The target was an NAD(P)-binding domain-containing protein from Bacillus.

Target sequence: MKAALIIGADEFLGLSLCELMMDEGTYVDVILAEPEDKTRQLYLEERLMWLGRNDHFQKIDEIGEKTYDQICIQYGNGFLPEDRTEPLYWIIYSEDREAWEKSCQRESARAIILPPLYGPWREPKENSENRFFLDDAAVQLKNKLESDGIKDEDPVITLHIEEKTEKSEAEEKIQEWKRQFSSIFDKF

Starting minibinder sequence: GVPFEALKFVYDIFSKINTWEEFRRTRLPVMIKLVEKFEFSKEDRAFLRWLMYSIYLQHVNGKPVGPYDVKLDEENEEFYIKELKR

Structure prediction before any mutation:
């Protein structure tokens, strides 16, 4: 029975990783990142309602005596736990890499740098062909963590996304979501 | 408590939704609209989410199946909401 902890899990990538791990039978504890943006807070609450029905899911406020097979930390939201011996992984958005390198103790941690991403809250920019859909990133991140993550000789890697949703397809999914919701709200 | 206007808004929307996929994608936008107009506690928002689910299920099943039984008295502008046993 495998158990993981995600510190600073955000409402999209963090919880998507959580769901994918649970799909493989992993018990996942999360310490949440609570966004200041109201819409993202409401989205977080929506996701937690359904996650709370899963016996493999537990929201916690602080780390107890439980041990884990892996500990993941979303940089910018989470904190480095003290006195832990579990394999520990920083999960770092591409725009945060420089800050992480300057403020983090690299020699004691493994790190996975995400490529530039887009999704429902991160719309694609016209001039970037190297951006990847958040869902593809979540799948590849989960696969990397399950395959024993990062080798000792290269503790910091940039995540490679092999199967990607076409940019136009991902953008259409985001725009379809926006169009459907717009029509619902005309009456309120 | 939750105002009648808010309950009516939720009821009118979710009593017409026929598929699970439409239900899933409609919940967040409706909550966003509600909080733009009303101040709700976290408990009220949780109640409203379960109410959305109850109304949808009641519609597609033709009978209340829970967690709430939701009845609208249009003449008196009142909702009767009863928690069903699991």

All structures and binding changes were predicted by a computational model, not measured.

The first mutant changed Lys37 to Leu in binder helix 2, where the lysine lay against target Phe188. With this substitution, the predicted complex stayed about as strong as before. Leucine kept the contact, suggesting that the charge mattered little here. The starting design remained the template, the best design so far.

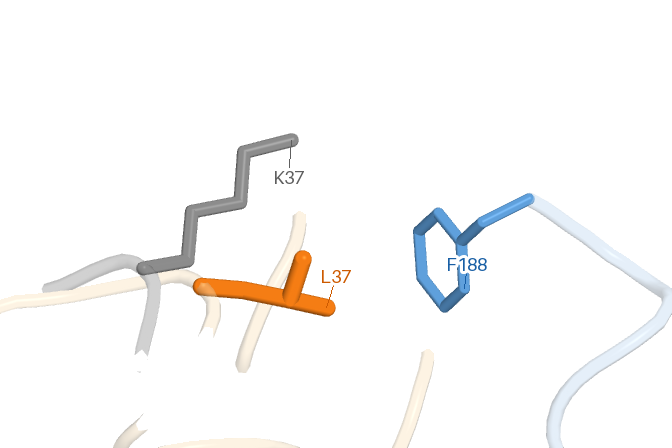
Lys37 to Leu beside target Phe188, with the old side chain gray, the new one orange and target residues blue. Dashes in these pictures mark polar contacts in a single prediction; the text follows the consensus of the predictions, so the two can differ.

Pro29 to Ile replaced a helix 2 residue that grazed target Phe181 and Phe185. Its predicted effect was to reduce binding greatly. The mutant could not be placed reliably on the target. Such light contacts did not explain the loss, though proline may have set the local helix shape.

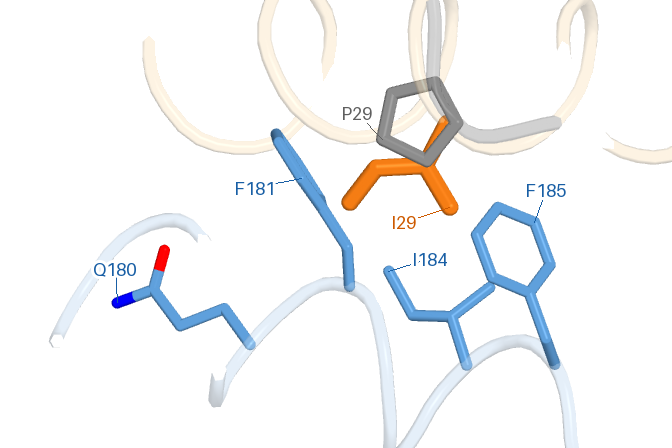
Pro29 to Ile, laid onto the template's pose, near target Phe181 and Phe185.

Tyr53 to His altered a helix 3 residue resting on target Trp50. Once it was made, the binder was expected to grip about as tightly as the template. Histidine only brushed target Arg53, and binder Trp50 left target Met49 and Arg53, but binder Arg24 reached target Trp50, perhaps compensating. The substitution was not kept.

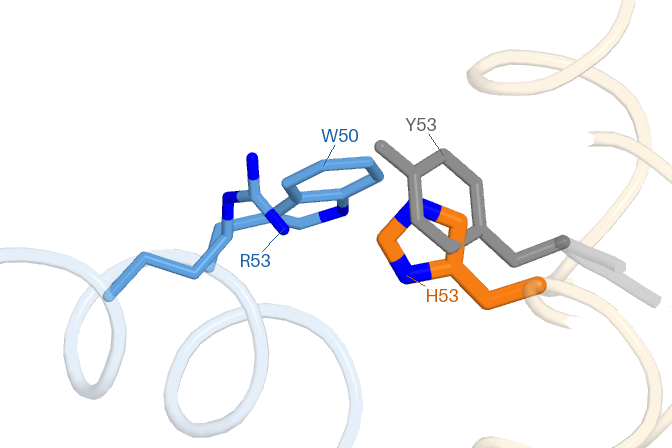
Tyr53 to His near target Trp50 and Arg53.

The next mutant combined Trp20 to Glu and Phe23 to Leu in helix 2 with Phe38 to Ile in a loop. Trp20 had leaned on target Trp50, Phe23 had grazed it, and Phe38 had met target Phe188. By the model's reckoning, this was a stronger binder, and it became the template. Glu20 formed a salt bridge with target Arg53, while Leu23 and Ile38 kept their predecessors' contacts. Binder Lys37 also gained a hydrogen bond to the backbone of target Phe188. The new charge pair may have helped, but no substitution could be credited alone.

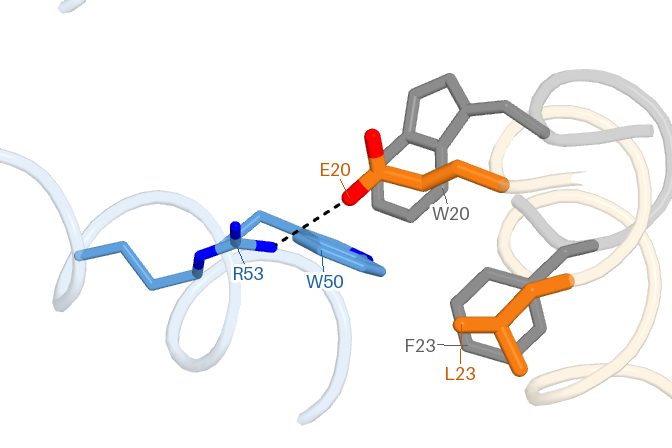
Trp20 to Glu and Phe23 to Leu near target Trp50 and Arg53.

Arg24 to Lys and Lys33 to Val, in helix 2, were tried with Ile38 to Phe. Arg24 had touched target Trp50, Lys33 had hydrogen-bonded to target Ser183 and the Phe185 backbone, and Ile38 had met target Phe188. Owing to these substitutions, the modelled complex weakened, and the template stood. Lys24 still touched target Trp50 and Val33 lay against target Ile184, Phe185 and Phe188, but Phe38 found no lasting partner. Binder Phe9, Ile13 and Val30 all lost target Phe185, a plausible cost that could not be traced to one substitution.

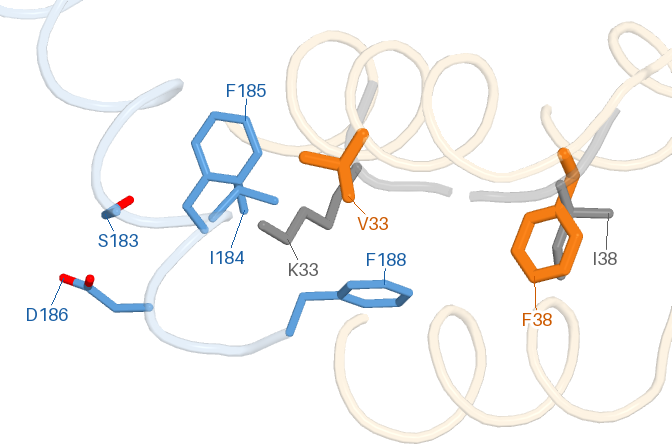
Lys33 to Val and Ile38 to Phe near target Ser183, Ile184, Phe185 and Phe188.

Leu28 to Tyr changed a helix 2 residue nestled among target Leu42, Tyr43, Gln180 and Phe181. What it did to computed binding was reduce it sharply. No dependable bound arrangement emerged, possibly because this enclosed site could not accommodate a larger ring with a polar hydroxyl.

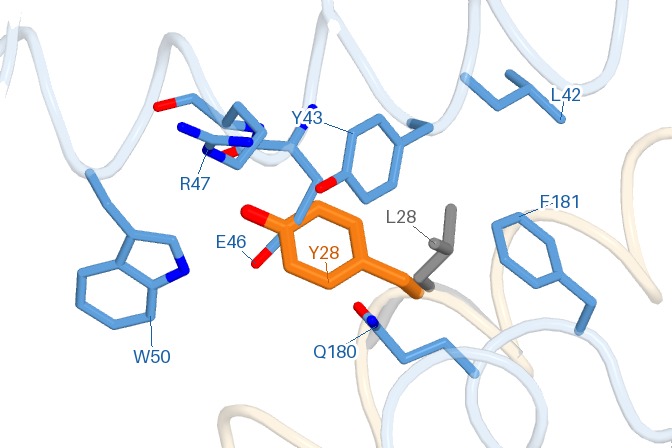
Leu28 to Tyr, laid onto the template's pose, among target Leu42, Tyr43, Gln180 and Phe181.

Arg49 to Phe replaced a helix 3 residue that lay along target Glu45 and Met49, forming a salt bridge with the former. With phenylalanine in place, the predicted grip was looser than the template's. The ring touched target Glu45, Glu46 and Met49, but apparently could not replace a positive charge on this acidic patch.

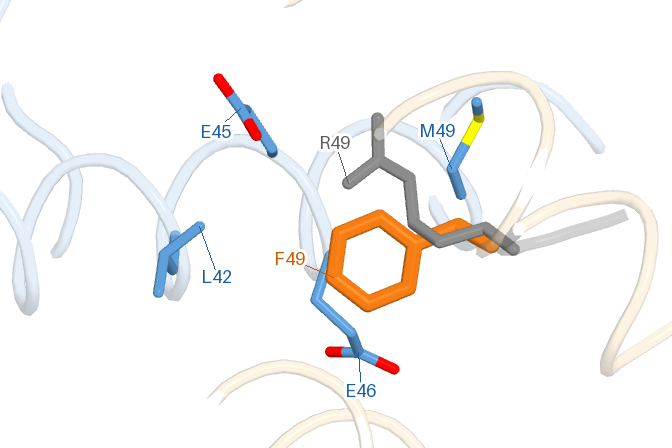
Arg49 to Phe near target Glu45, Glu46 and Met49.

Glu5 to Gln, Thr26 to Arg and Arg45 to Gln together altered helices 1, 2 and 3. Glu5 had touched target Phe188, Thr26 had touched target Phe185, and Arg45 had paired with target Glu45 near the like-charged Lys38. The model judged this a far weaker binder and gave it no reliable placement. The lost charge pair or the bulk of Arg26 might have been responsible, but their effects were not separated.

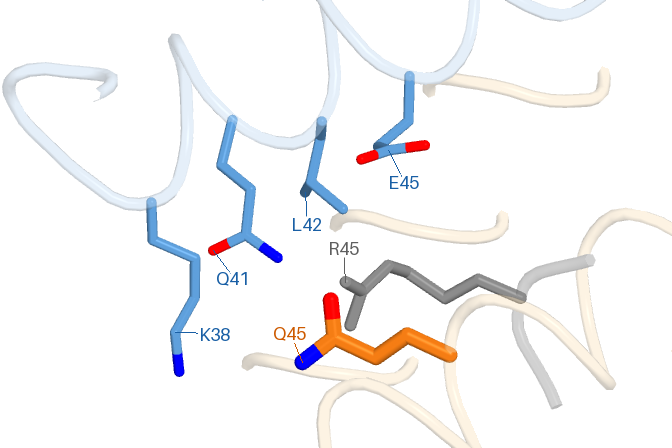
Arg45 to Gln near target Lys38, Leu42 and Glu45.

Arg27 to Met changed a helix 2 residue that formed a salt bridge with target Glu46 and lay against Met49 and Trp50. Owing to this substitution, the predicted complex strengthened, and the mutant became the template. Methionine kept target Met49 and Trp50, while the backbone of binder Leu28 gained a hydrogen bond to target Glu46 and binder Pro29 settled against target Phe185. A flexible nonpolar chain probably suited its hydrophobic neighbours and may have freed the glutamate for its new partner.

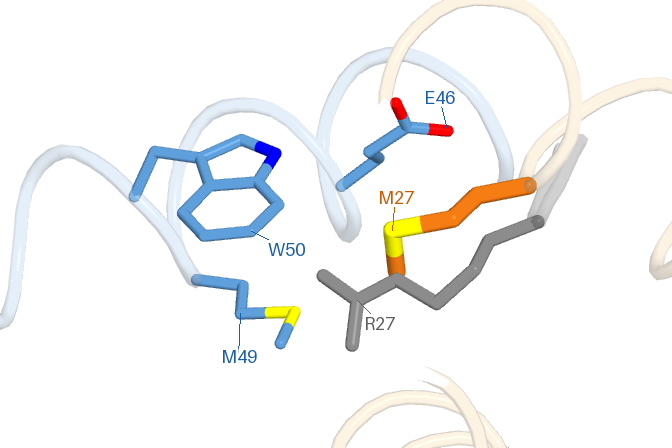
Arg27 to Met near target Glu46, Met49 and Trp50.

Arg24 to Lys was then tried alone, at a position resting on target Trp50. Its effect on modelled binding was to improve it, and it was carried into the template. Lysine only skimmed target Glu46, Trp50 and Trp121, but the binder shifted, bringing its Phe9 onto target Ile184 and its Ile13 onto target Phe181 and Ile184, while its Leu28 left target Gln180 and Phe181. The gain seemed to come from this reseating more than from the lysine's own contacts.

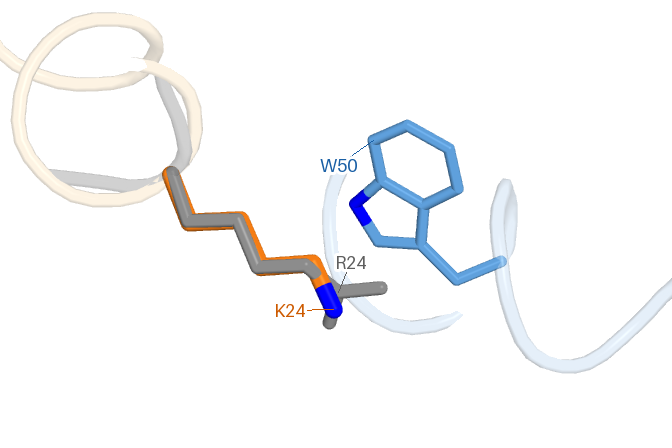
Arg24 to Lys near target Trp50, with the old binder laid onto the new pose.

Phe9 to Ile replaced a helix 1 ring lying against target Ile184, Phe185 and Phe188. Once it was made, the binder was predicted to hold more loosely than the template. Isoleucine retained only target Phe188, and binder Ile17, Pro29 and Val35 also lost contacts. The shorter, branched chain probably could not span the hydrophobic patch.

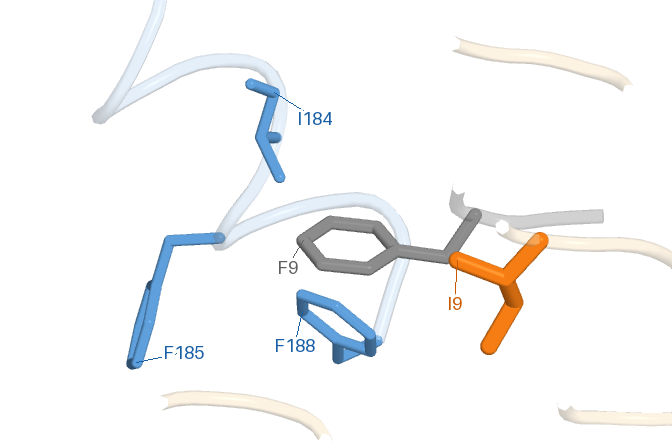
Phe9 to Ile near target Ile184, Phe185 and Phe188.

Ile32 to Lys altered a helix 2 residue in faint contact with target Thr39 and Leu42. By the model's estimate, the mutant was a weaker binder. Lysine settled against target Thr39, and binder Glu22 gained a hydrogen bond to target Gln180. These gains did not explain the decline, though a charge near target Leu42 may have been unfavorable.

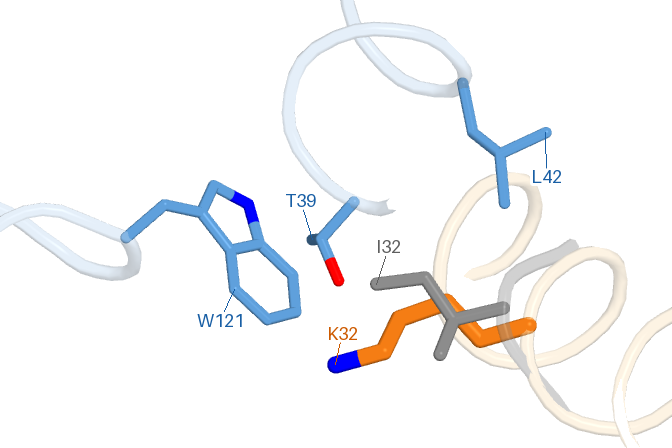
Ile32 to Lys near target Thr39, Leu42 and Trp121.

Lys33 to Tyr changed a residue that now lay across target Phe185 and Phe188. As a result, the computed complex weakened. Tyrosine kept both partners and some contacts appeared elsewhere, but binder Phe9 lost target Ile184 and Phe185, and binder Ile13 lost target Phe181. The ring may have loosened the fit of helix 1, which had also lost contacts in the mutant containing Val33.

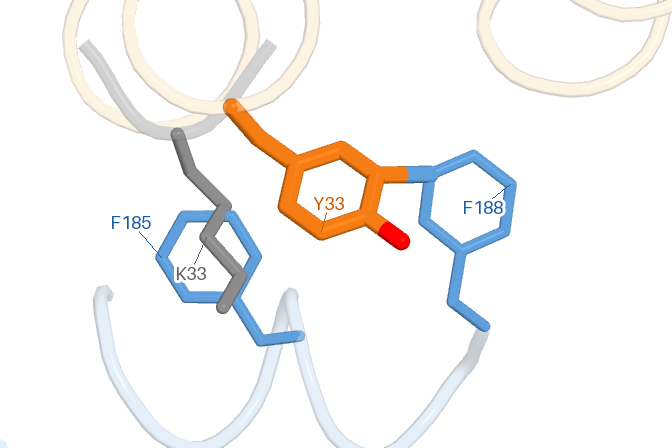
Lys33 to Tyr beside target Phe185 and Phe188.

Thr26 to Ile and Val30 to Trp in helix 2 were combined with Lys42 to Tyr in helix 3. Thr26 had hydrogen-bonded to target Trp177, Val30 had rested on target Phe185, and Lys42 had grazed target Glu45. Their joint effect was to reduce predicted binding. Tyr42 lay against target Glu45, but the binder shifted, leaving Ile26 and Trp30 without stable partners and pulling its Phe9 off the hydrophobic patch. Losing the threonine hydroxyl or enlarging position 30 could each have contributed.

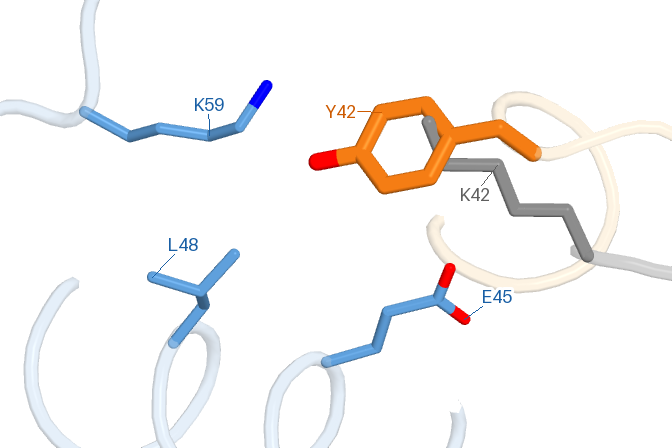
Lys42 to Tyr near target Glu45, Leu48 and Lys59.

Another mutant joined Phe9 to Val, Met27 to Arg and, also in helix 2, Leu34 to Trp. Phe9 had covered target Ile184, Phe185 and Phe188, Met27 had touched target Glu46, Met49 and Trp50, and Leu34 had met target Phe188. Once these were made, the expected grip was far looser than the template's. In a shifted pose, Arg27 regained its salt bridge with target Glu46, but Val9 and Trp34 made no lasting contact, and binder Ile13 and Ile17 left target Phe181. New salt bridges apparently could not offset the lost hydrophobic packing.

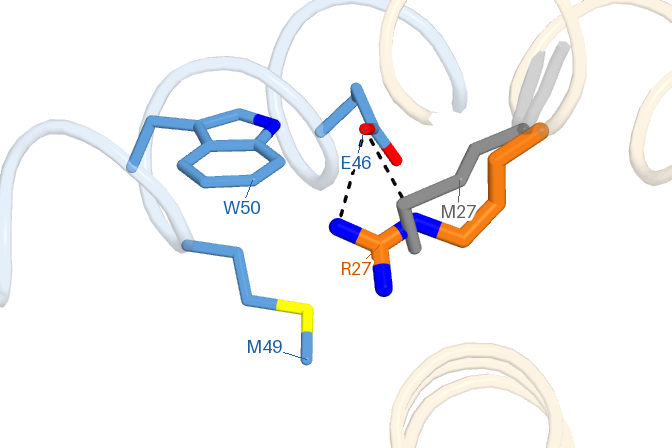
Met27 to Arg near target Glu46, Met49 and Trp50, with the old binder laid onto the new pose.

Phe9 to Met again replaced the ring spanning target Ile184, Phe185 and Phe188. The model reckoned this a weaker binder than the template. Methionine held only target Phe185, and binder Ile13 and Ile17 lost target Phe181. As with isoleucine, hydrophobicity alone seemed insufficient without the ring's breadth.

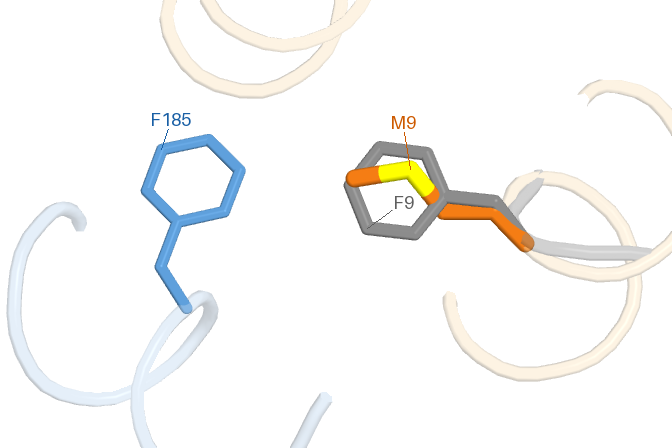
Phe9 to Met beside target Phe185, with the old binder laid onto the new pose.

The best design overall carried Trp20 to Glu, Phe23 to Leu, Arg24 to Lys, Arg27 to Met and Phe38 to Ile. It was predicted to bind far better than the start, with a confidently modelled interface.

Final sequence: GVPFEALKFVYDIFSKINTEEELKRTMLPVMIKLVEKIEFSKEDRAFLRWLMYSIYLQHVNGKPVGPYDVKLDEENEEFYIKELKR

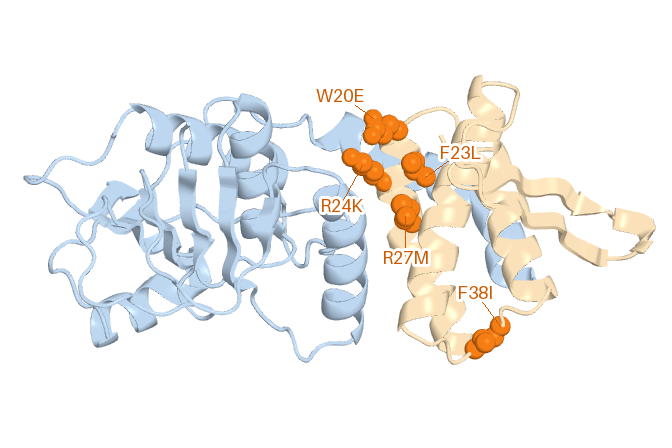
The whole final complex, with the target pale blue, the binder pale orange and side chains that differ from the start as orange spheres.

The predictions favored a binder that covered target Phe181, Ile184, Phe185 and Phe188 with an aromatic Phe9, supported by aliphatic Ile13, Ile17, Val30 and Leu34 and the long chain of Lys33. In helix 2 they favored Leu28 against target Leu42 and Tyr43, proline at 29, methionine over arginine at 27 beside target Met49 and Trp50, and, with Met27 present, lysine over arginine at 24. Binder Thr26 supplied a hydrogen bond to target Trp177, and binder Arg45 and Arg49 paired with target Glu45, although of these only Arg49 was tested alone. The predictions argued against tyrosine at binder positions 28 and 33, isoleucine at 29, lysine at 32, losing the ring at 9 or the charge at 49, and gaining salt bridges at the expense of hydrophobic packing.